Client: My target is the bacterial ribonuclease VapC: MLLDSNIIIYAAQPENGRLREFVAEHEPKVSALSYVETLGYHRLTEIEQQFLEEFFSVSLVIPISQTVLEQAVALRQTRRMSLGDAIIAGTALSHNLKLVTRNIKDFQWIEGLQLLNPFEV

My starting design is an antibody Fv: VH: EVQLLESGGGVVQPGGSLRLSCAASGFTISDNPMNWVRQAPGRGLEWVSAIYAFMLKTYYADSVKGRFTISRDNSKNTLYLQMNSLRAEDTAVYYCAKVDRLRVGGRVTLPIAYWGQGTLVTVSS VL: DIVMTQSPLSLPVTPGEPASISCRSSQSLVFLLGEIRLDWYLQKPGQSPQLLIYLASNRFSGVPDRFSGSGSGTDFTLKISRVEAEDVGVYYCMQSVRQRKTFGQGTRLEIK

Here is the predicted structure of the unmutated complex.
């Protein structure tokens, strides 16, 4: 499984203990992009920052490889999507991983990409 | 000052159970990742288990997974290691260990930095 | 698991002379942004381990500057520029690039 950056952000929030249990149980992979998208947020609280620092210290981080970039380019050439979404989807496709996201509608058009919303399980 | 004091070691028969305790002072255990590391007599160090402060995640070495449980009691500022189905190869000094939160450039790293004195567990018939 | 291999396993040294300890990993220890997840520990006789070097080359607080660490990828070195009597003990490298941490088998440094 590969986490969307927003799922990582939600897991850092105090009210999402069940999401943290999901993440702990499945040991999902993350993109190197998610490091920037989460820890780079200028309004992080100290607790959120400490959670993210711990989270990335133990996570299996997938680099943004040439293959990931090529997939992301192909996706953006097919349909309007953000740079971040294209890299995350490209990572999931390149590594044959199920993408864990709350935003199913943003990705469901992508053929061969399996999706999971952890808030609907 | 960071201090870690292990206790609860002793002699136990194979298949038995033991609970180790680590009393922490000088810091709040609920805010810090904690580790257990063991050392068999005359042997090197072996990492056993970790518990993280803000994640609901514990990690175990394969040699102990399913038999050992790391936990903490925040009201007592104490870390625990519940050891079940003990085997002769579990005979070791068990150290409680705390990470430090160290900044290197724009990043934070969490190396194991502070160690208790250890408590001896002997598993023999 | 990542296998950590140290050499030599025993290192007799004359006081005042340099010492060098090698650590090799079965896989790269490079983490996000080029961070190298390799730490060095010293266990003095009868004592608990103590942290010397973190992230391959950073000295922990209170560690004398005669200790230095270097290396990248899979090959790492701990150097002591001038060995002193209090440096006697067993030196361990440890990786933390994976969730399950692993130590090298240790290098015993002794005064000759």
């Amino acid at each position: 499984m590969l986490l969307d950056s927003n799922i990582i952000i939600y897991a850092a929030q105090p009210e999402n203990g069940r999401l943290r249990e999901f993440v702990a149980e499945h040991e999902p992979k993350v993109s190197a992009l998610s490091y920037v998208e989460t820890l780079g947020y200028h309004r992080l609280t100290e607790i959120e920052q400490q959670f993210l620092e711990e989270f990335f210290s133990v996570s299996l981080v997938i680099p943004i490889s040439q293959t990931v970039l090529e997939q992301a380019v192909a996706l953006r050439q097919t349909r309007r999507m953000s740079l971040g979404d294209a890299i995350i989807a490209g990572t999931a496709l390149s590594h044959n991983l199920k993408l864990v996201t709350r935003n199913i509608k943003d990705f469901q058009w992508i053929e061969g990409l399996q999706l999971l919303n952890p808030f609907e399980v | 000052e960071v201090q870690l004091l292990e206790s609860g070691g002793g002699v136990v028969q194979p298949g038995g159970s033991l609970r180790l305790s680590c009393a922490a002072s000088g810091f709040t255990i609920s805010d810090n990742p904690m580790n257990w590391v063991r050392q068999a007599p005359g042997r090197g160090l072996e990492w056993v288990s970790a518990i993280y402060a803000f994640m609901l995640k514990t990690y175990y070495a394969d040699s102990v997974k399913g038999r050992f449980t790391i936990s903490r009691d925040n009201s007592k500022n104490t870390l625990y290691l519940q050891m079940n189905s003990l085997r002769a190869e579990d005979t070791a000094v068990y150290y409680c260990a705390k990470v430090d939160r160290l900044r290197v450039g724009g990043r934070v790293t969490l190396p194991i930095a502070y160690w208790g004195q250890g408590t001896l567990v002997t598993v023999s018939s | 698991d990542i296998v950590m291999t140290q050499s030599p396993l025993s290192l007799p040294v004359t006081p005042g002379e340099p010492a060098s300890i090698s650590c090799r990993s079965s896989q790269s220890l490079v983490f996000l942004l080029g961070e190298i997840r390799l730490d060095w520990y010293l266990q003095k006789p009868g004592q608990s381990p103590q942290l010397l070097i973190y992230l391959a080359s950073n000295r922990f607080s209170g560690v004398p500057d005669r200790f230095s660490g270097s290396g990248s990828g899979t090959d790492f070195t701990l150097k002591i520029s001038r060995v002193e009597a209090e440096d006697v003990g067993v030196y361990y490298c440890m990786q933390s690039v994976r969730q399950r941490k692993t130590f090298g088998q240790g290098t015993r440094l002794e005064i000759k």

Where does it sit?

Consultant: On a mostly helical surface that includes the stretch from Q50 to V61. CDR-H2 lies against F51, E54, F55 and V58, CDR-H3 reaches Q50 and E53, and CDR-L1 covers A32 and Y35. Antibody residues carry H: for heavy or L: for light and are numbered sequentially along each chain; unprefixed residues are the target's. Every structure and outcome here is computed, and none is measured.

Client: Real talk, is H:M55→L bad news for binding?

Consultant: No, the prediction is neutral. In CDR-H2, methionine rests against E54, F55 and V58. Leucine touches F51 and F55 and adds a backbone hydrogen bond to E54. It looks like an even trade between hydrophobic side chains, so the starting sequence remains the working design.

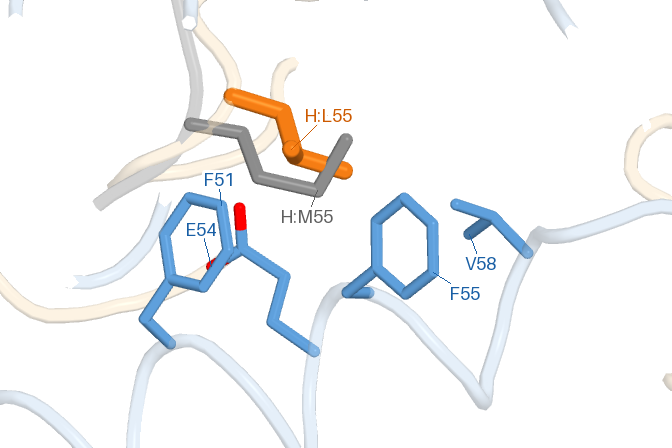
H:M55→L beside target F51, E54, F55 and V58, with the old side chain gray, the new one orange and target residues blue. Each close-up shows one of several predicted models, with close polar atoms joined by dashes; the text counts only contacts that most of the models share.

Client: Is the interaction likely to be reinforced by H:P33→Q?

Consultant: No, it is likely left as is. This CDR-H1 proline only grazes E54, and glutamine makes no lasting contact, so little changes hands. Proline stays.

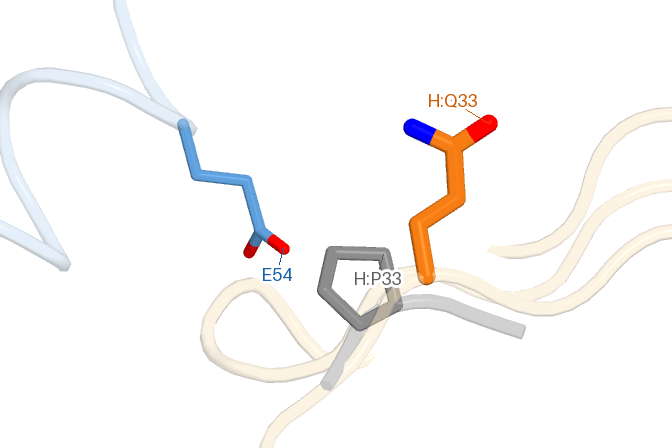
H:P33→Q beside target E54.

Client: Is H:A113→S deleterious to binding?

Consultant: No, it is predicted to be advantageous, and it enters the working design. Neither residue at this CDR-H3 position holds a target contact. Elsewhere, H:R101 gains a salt bridge with E54 and L:Q99 a hydrogen bond to E27, while H:K57 loses its hydrogen bond to the A24 backbone. The effect may be indirect, through the loop's position.

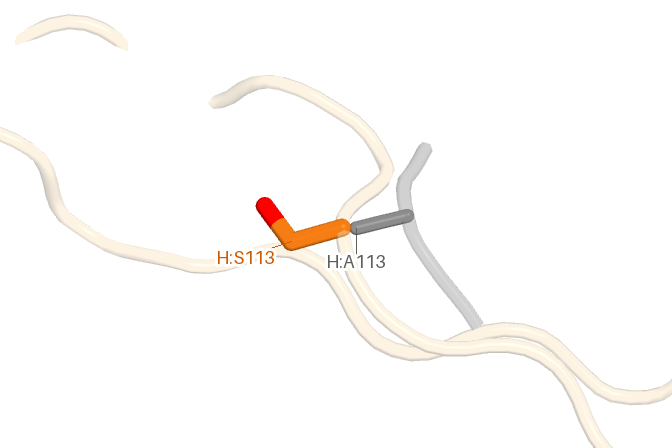
H:A113→S, with no target residue close enough to draw.

Client: Is L:L32→F bad news?

Consultant: No, predicted binding holds about level, and leucine stays. Both side chains lie against A32, Y35 and V61 from CDR-L1, so the ring finds no new partner. Nearby, L:F31 picks up S57 and L:Q99 moves its hydrogen bond from E27 to the V58 backbone, while CDR-H2 gives up some packing.

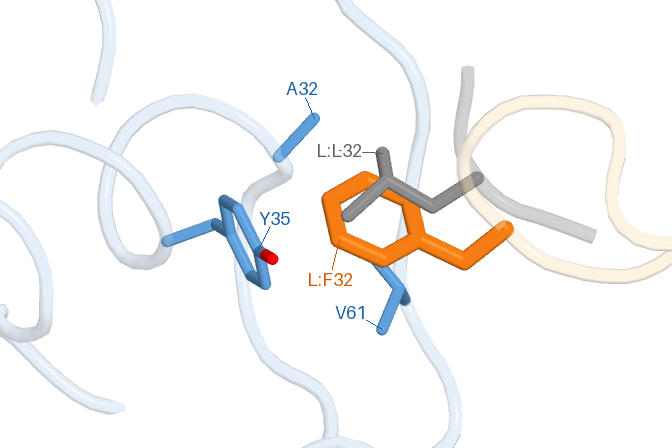
L:L32→F beside target A32, Y35 and V61.

Client: Is H:P111→E likely to reinforce the interaction?

Consultant: Yes, it is likely reinforced, and this step updates the working design. Neither proline nor glutamate makes a steady target contact here, so contacts don't explain the gain. Replacing proline might let CDR-H3 settle differently, but that is conjecture.

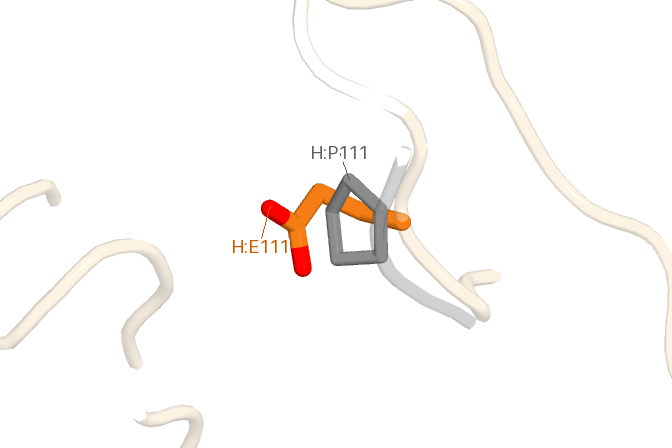
H:P111→E, with no target residue near enough to show.

Client: Would L:R98→Y be deleterious?

Consultant: No, it is modelled as neutral. The CDR-L3 arginine hardly reaches L60, whereas tyrosine settles against it. A ring suits a leucine neighbour, yet the added contact brings no clear benefit, and arginine is kept.

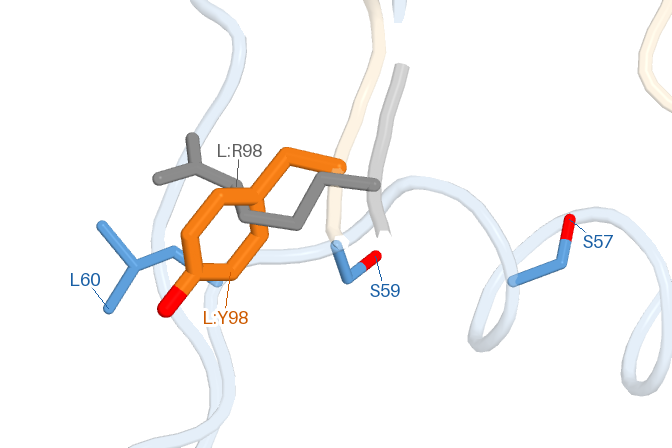
L:R98→Y beside target S57, S59 and L60.

Client: Real talk, is H:F54→V bad news?

Consultant: No, the forecast is about even. This CDR-H2 phenylalanine spans I47, Q50, F51 and E54. Valine keeps F51, E54 and the backbone hydrogen bond to E54, which suggests the ring's extra reach is dispensable. H:K57 also loses its packing and salt bridge with E27, at no evident cost. The edit isn't adopted.

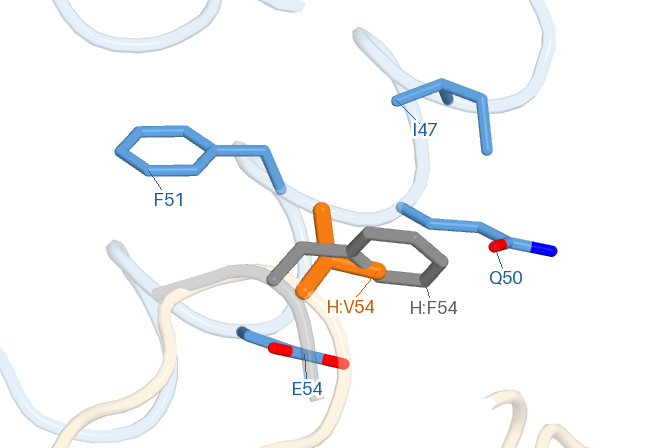
H:F54→V beside target I47, Q50, F51 and E54.

Client: Is the interaction likely to be reinforced by H:P33→R?

Consultant: No, it is likely undermined severely, so the edit is dropped. In the working design, proline now rests on E54. Arginine forms a salt bridge with E54 and a hydrogen bond to S57, but H:R101 loses its own bridge to E54, H:F54 leaves I47 and H:Y59 leaves V58. The long, charged side chain seems to unsettle the surrounding fit.

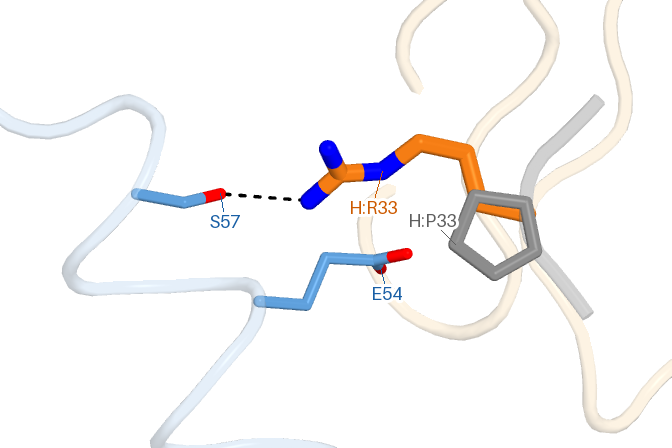
H:P33→R beside target E54 and S57.

Client: Is H:F54→I deleterious?

Consultant: No, it is computed to be neutral. Isoleucine retains the packing on I47, Q50, F51 and E54 and the backbone hydrogen bond, though H:K57 packs less on E27. As with valine, a branched hydrophobic residue appears sufficient. Phenylalanine remains.

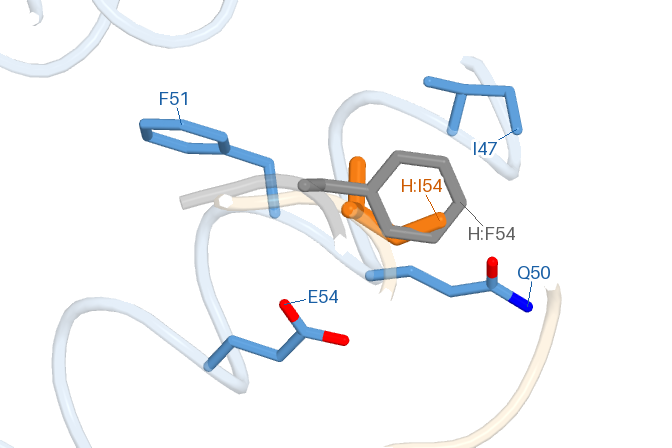
H:F54→I beside target I47, Q50, F51 and E54.

Client: Is H:P33→K bad news for binding?

Consultant: Yes, predicted binding suffers badly, and proline stays. Lysine only brushes E54, and H:F54, H:Y59 and H:R101 lose the same contacts as with arginine. Since uncharged glutamine is tolerated, albeit in the starting design, I infer that a long, positive side chain fits poorly here despite the nearby acid.

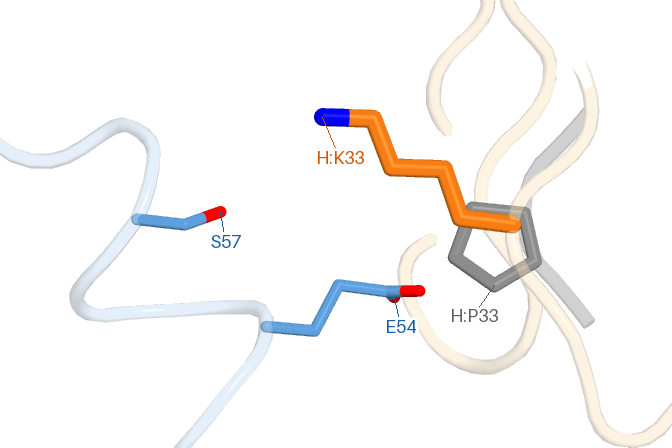
H:P33→K beside target E54 and S57.

Client: Is L:Q99→V likely to strengthen the interaction?

Consultant: No, it is likely unchanged. Glutamine in CDR-L3 hydrogen-bonds to E27 and leans on V58. Valine keeps only the V58 contact, so that hydrogen bond appears to add little. The working design keeps glutamine.

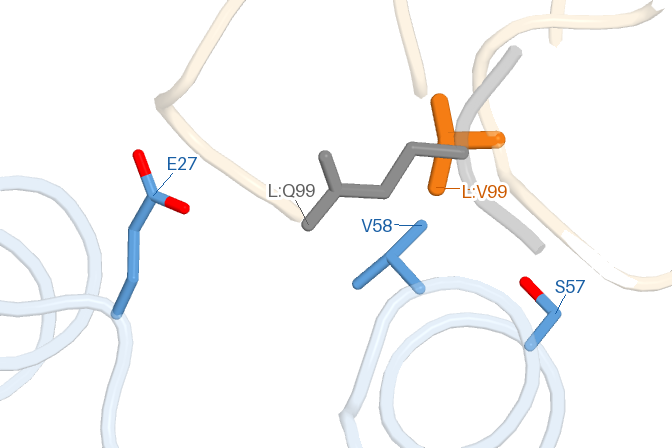
L:Q99→V beside target E27, S57 and V58.

Client: Is H:Y59→M deleterious to binding?

Consultant: Yes, it is predicted to be deleterious and is set aside. The CDR-H2 tyrosine lies against V58, while methionine finds no stable contact. H:K57 also lets go of E27, and H:L110 picks up S57. Since H:F54→V sheds that E27 contact harmlessly, losing the ring on V58 is the likelier cause.

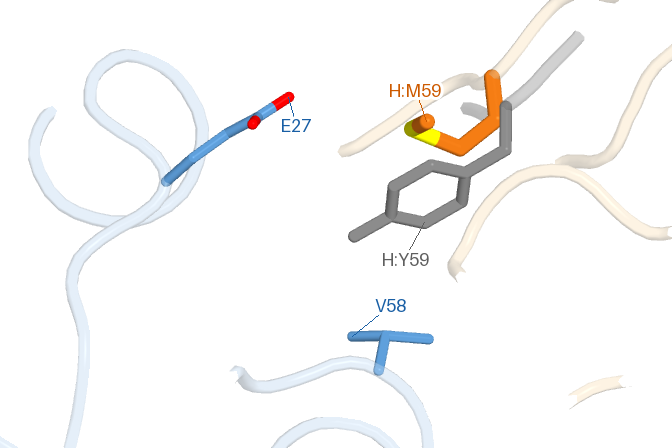
H:Y59→M beside target E27 and V58.

Client: Real talk, is H:M55→N bad news?

Consultant: Yes, binding suffers heavily in the model. Methionine by now contacts F51, E54, F55 and V58, with a backbone hydrogen bond to E54. Asparagine keeps only F51. A short polar amide is probably a poor cover for this largely hydrophobic patch, and the edit is discarded.

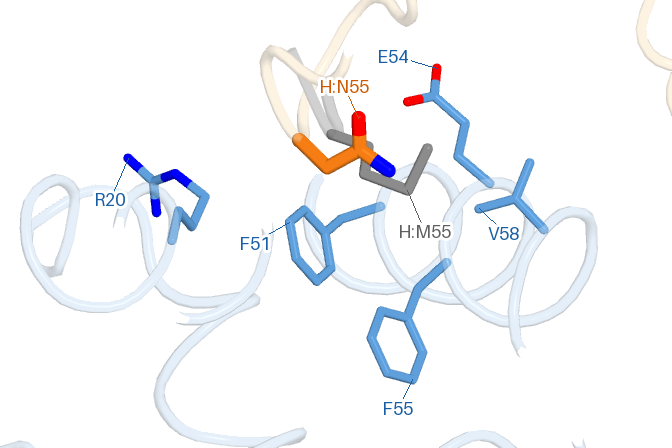
H:M55→N beside target R20, F51, E54, F55 and V58.

Client: Is the interaction likely to be reinforced by H:R101→H?

Consultant: No, it is likely left as is. The CDR-H3 arginine touches Q50 and forms salt bridges with E53 and E54. Histidine keeps only Q50, while H:P33 slips off E54 and H:K57 off A24. The bridges seem inessential, perhaps because water competes for those charges. Arginine stays.

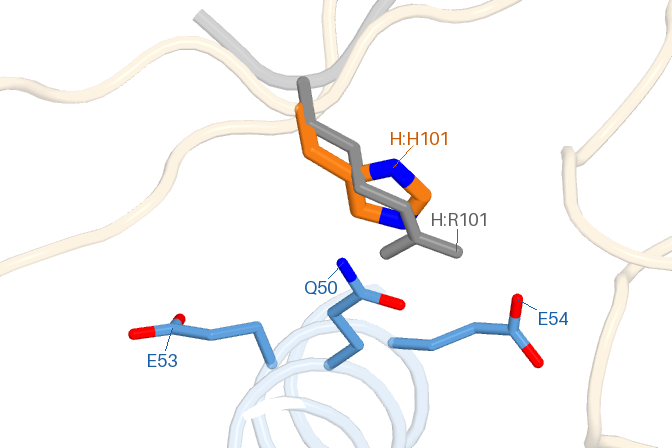
H:R101→H beside target Q50, E53 and E54.

Client: Would H:Y52→S be deleterious?

Consultant: Yes, the model has binding weakening, so tyrosine is retained. Its ring in CDR-H2 covers E54 and V58, whereas serine scarcely reaches E54. H:F54 loses packing on E54, H:Y59 leaves V58 and H:R101 loses its E54 bridge, with only H:L110 gaining S57. The ring plausibly supports its neighbours as well as touching the target.

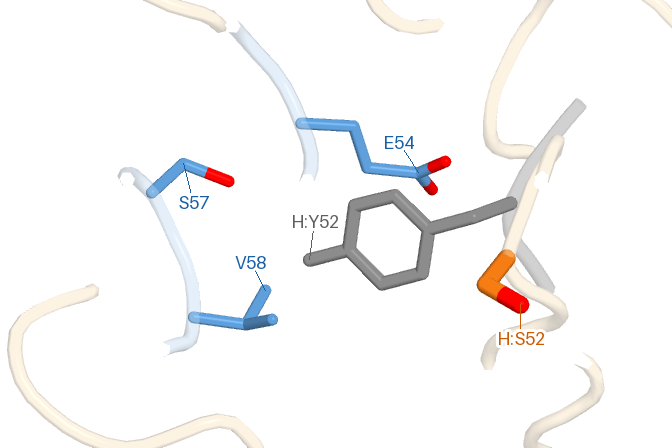
H:Y52→S beside target E54, S57 and V58.

Client: Is H:M55→L bad news in the current working design?

Consultant: No, good news: predicted binding rises, and the edit is carried forward. Leucine matches methionine's packing on F51, E54, F55 and V58, though without the backbone hydrogen bond. The contacts don't explain the gain. This same edit is neutral in the starting design, so its value may depend on the CDR-H3 edits made since.

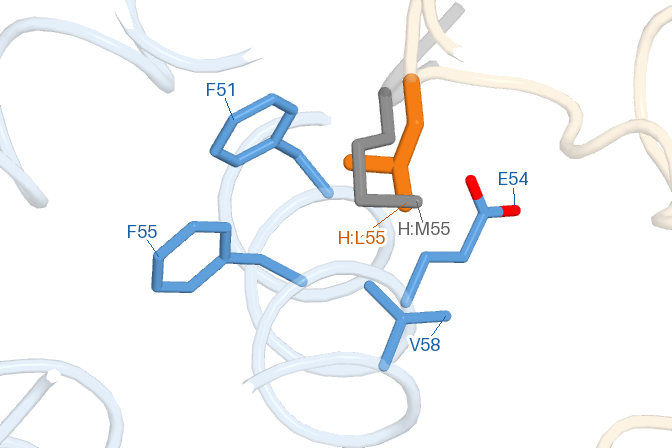
H:M55→L beside target F51, E54, F55 and V58.

Client: Is H:L55→R likely to reinforce the interaction?

Consultant: No, it is likely undermined badly, and leucine stays. Arginine holds none of leucine's contacts. H:L56 shifts from E21 onto F51 and F55, H:L110 gains S57, and L:Q99 loses its hydrogen bond to E27. Taken with asparagine, this suggests the patch needs a nonpolar side chain at H:55, and that a neighbour can't make up for it.

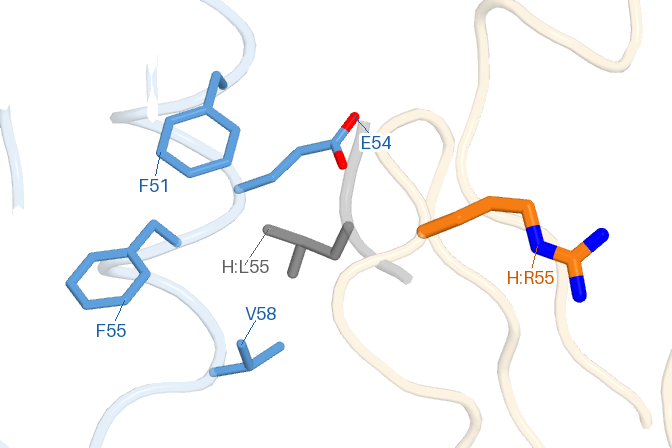
H:L55→R beside target F51, E54, F55 and V58.

Client: Which design comes out best overall?

Consultant: The one carrying H:M55→L + H:P111→E + H:A113→S. It is predicted to bind far better than the start, with moderate confidence in the modelled interface. Its sequence is: VH: EVQLLESGGGVVQPGGSLRLSCAASGFTISDNPMNWVRQAPGRGLEWVSAIYAFLLKTYYADSVKGRFTISRDNSKNTLYLQMNSLRAEDTAVYYCAKVDRLRVGGRVTLEISYWGQGTLVTVSS VL: DIVMTQSPLSLPVTPGEPASISCRSSQSLVFLLGEIRLDWYLQKPGQSPQLLIYLASNRFSGVPDRFSGSGSGTDFTLKISRVEAEDVGVYYCMQSVRQRKTFGQGTRLEIK

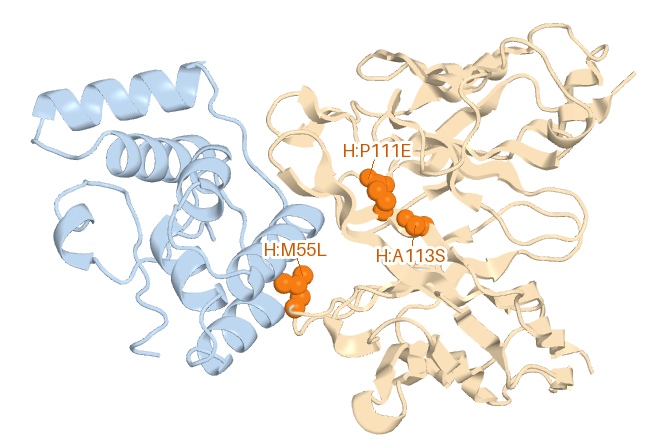
The final complex, with the target pale blue, the binder pale orange and side chains that differ from the start as orange spheres.

Client: So what does this target want from a binder?

Consultant: The predictions favor CDR-H2 packed closely over F51, E54, F55 and V58. H:55 needs a hydrophobic side chain, with leucine ahead of methionine once CDR-H3 is edited. The tyrosines at H:52 and H:59, both against V58, are worth keeping. H:54 accepts phenylalanine, isoleucine or valine, each preserving the backbone hydrogen bond to E54. Away from direct contact, the models prefer glutamate at H:111 and serine at H:113.

The light chain's contacts around Y35, L60 and V61 look tolerant, with no clear gain from aromatic rings at L:32 or L:98. The polar links to E27 and the salt bridges from H:R101 appear expendable. The predictions argue against asparagine or arginine at H:55, against serine at H:52 or methionine at H:59, and against arginine or lysine at H:33, however inviting the charge on E54 looks.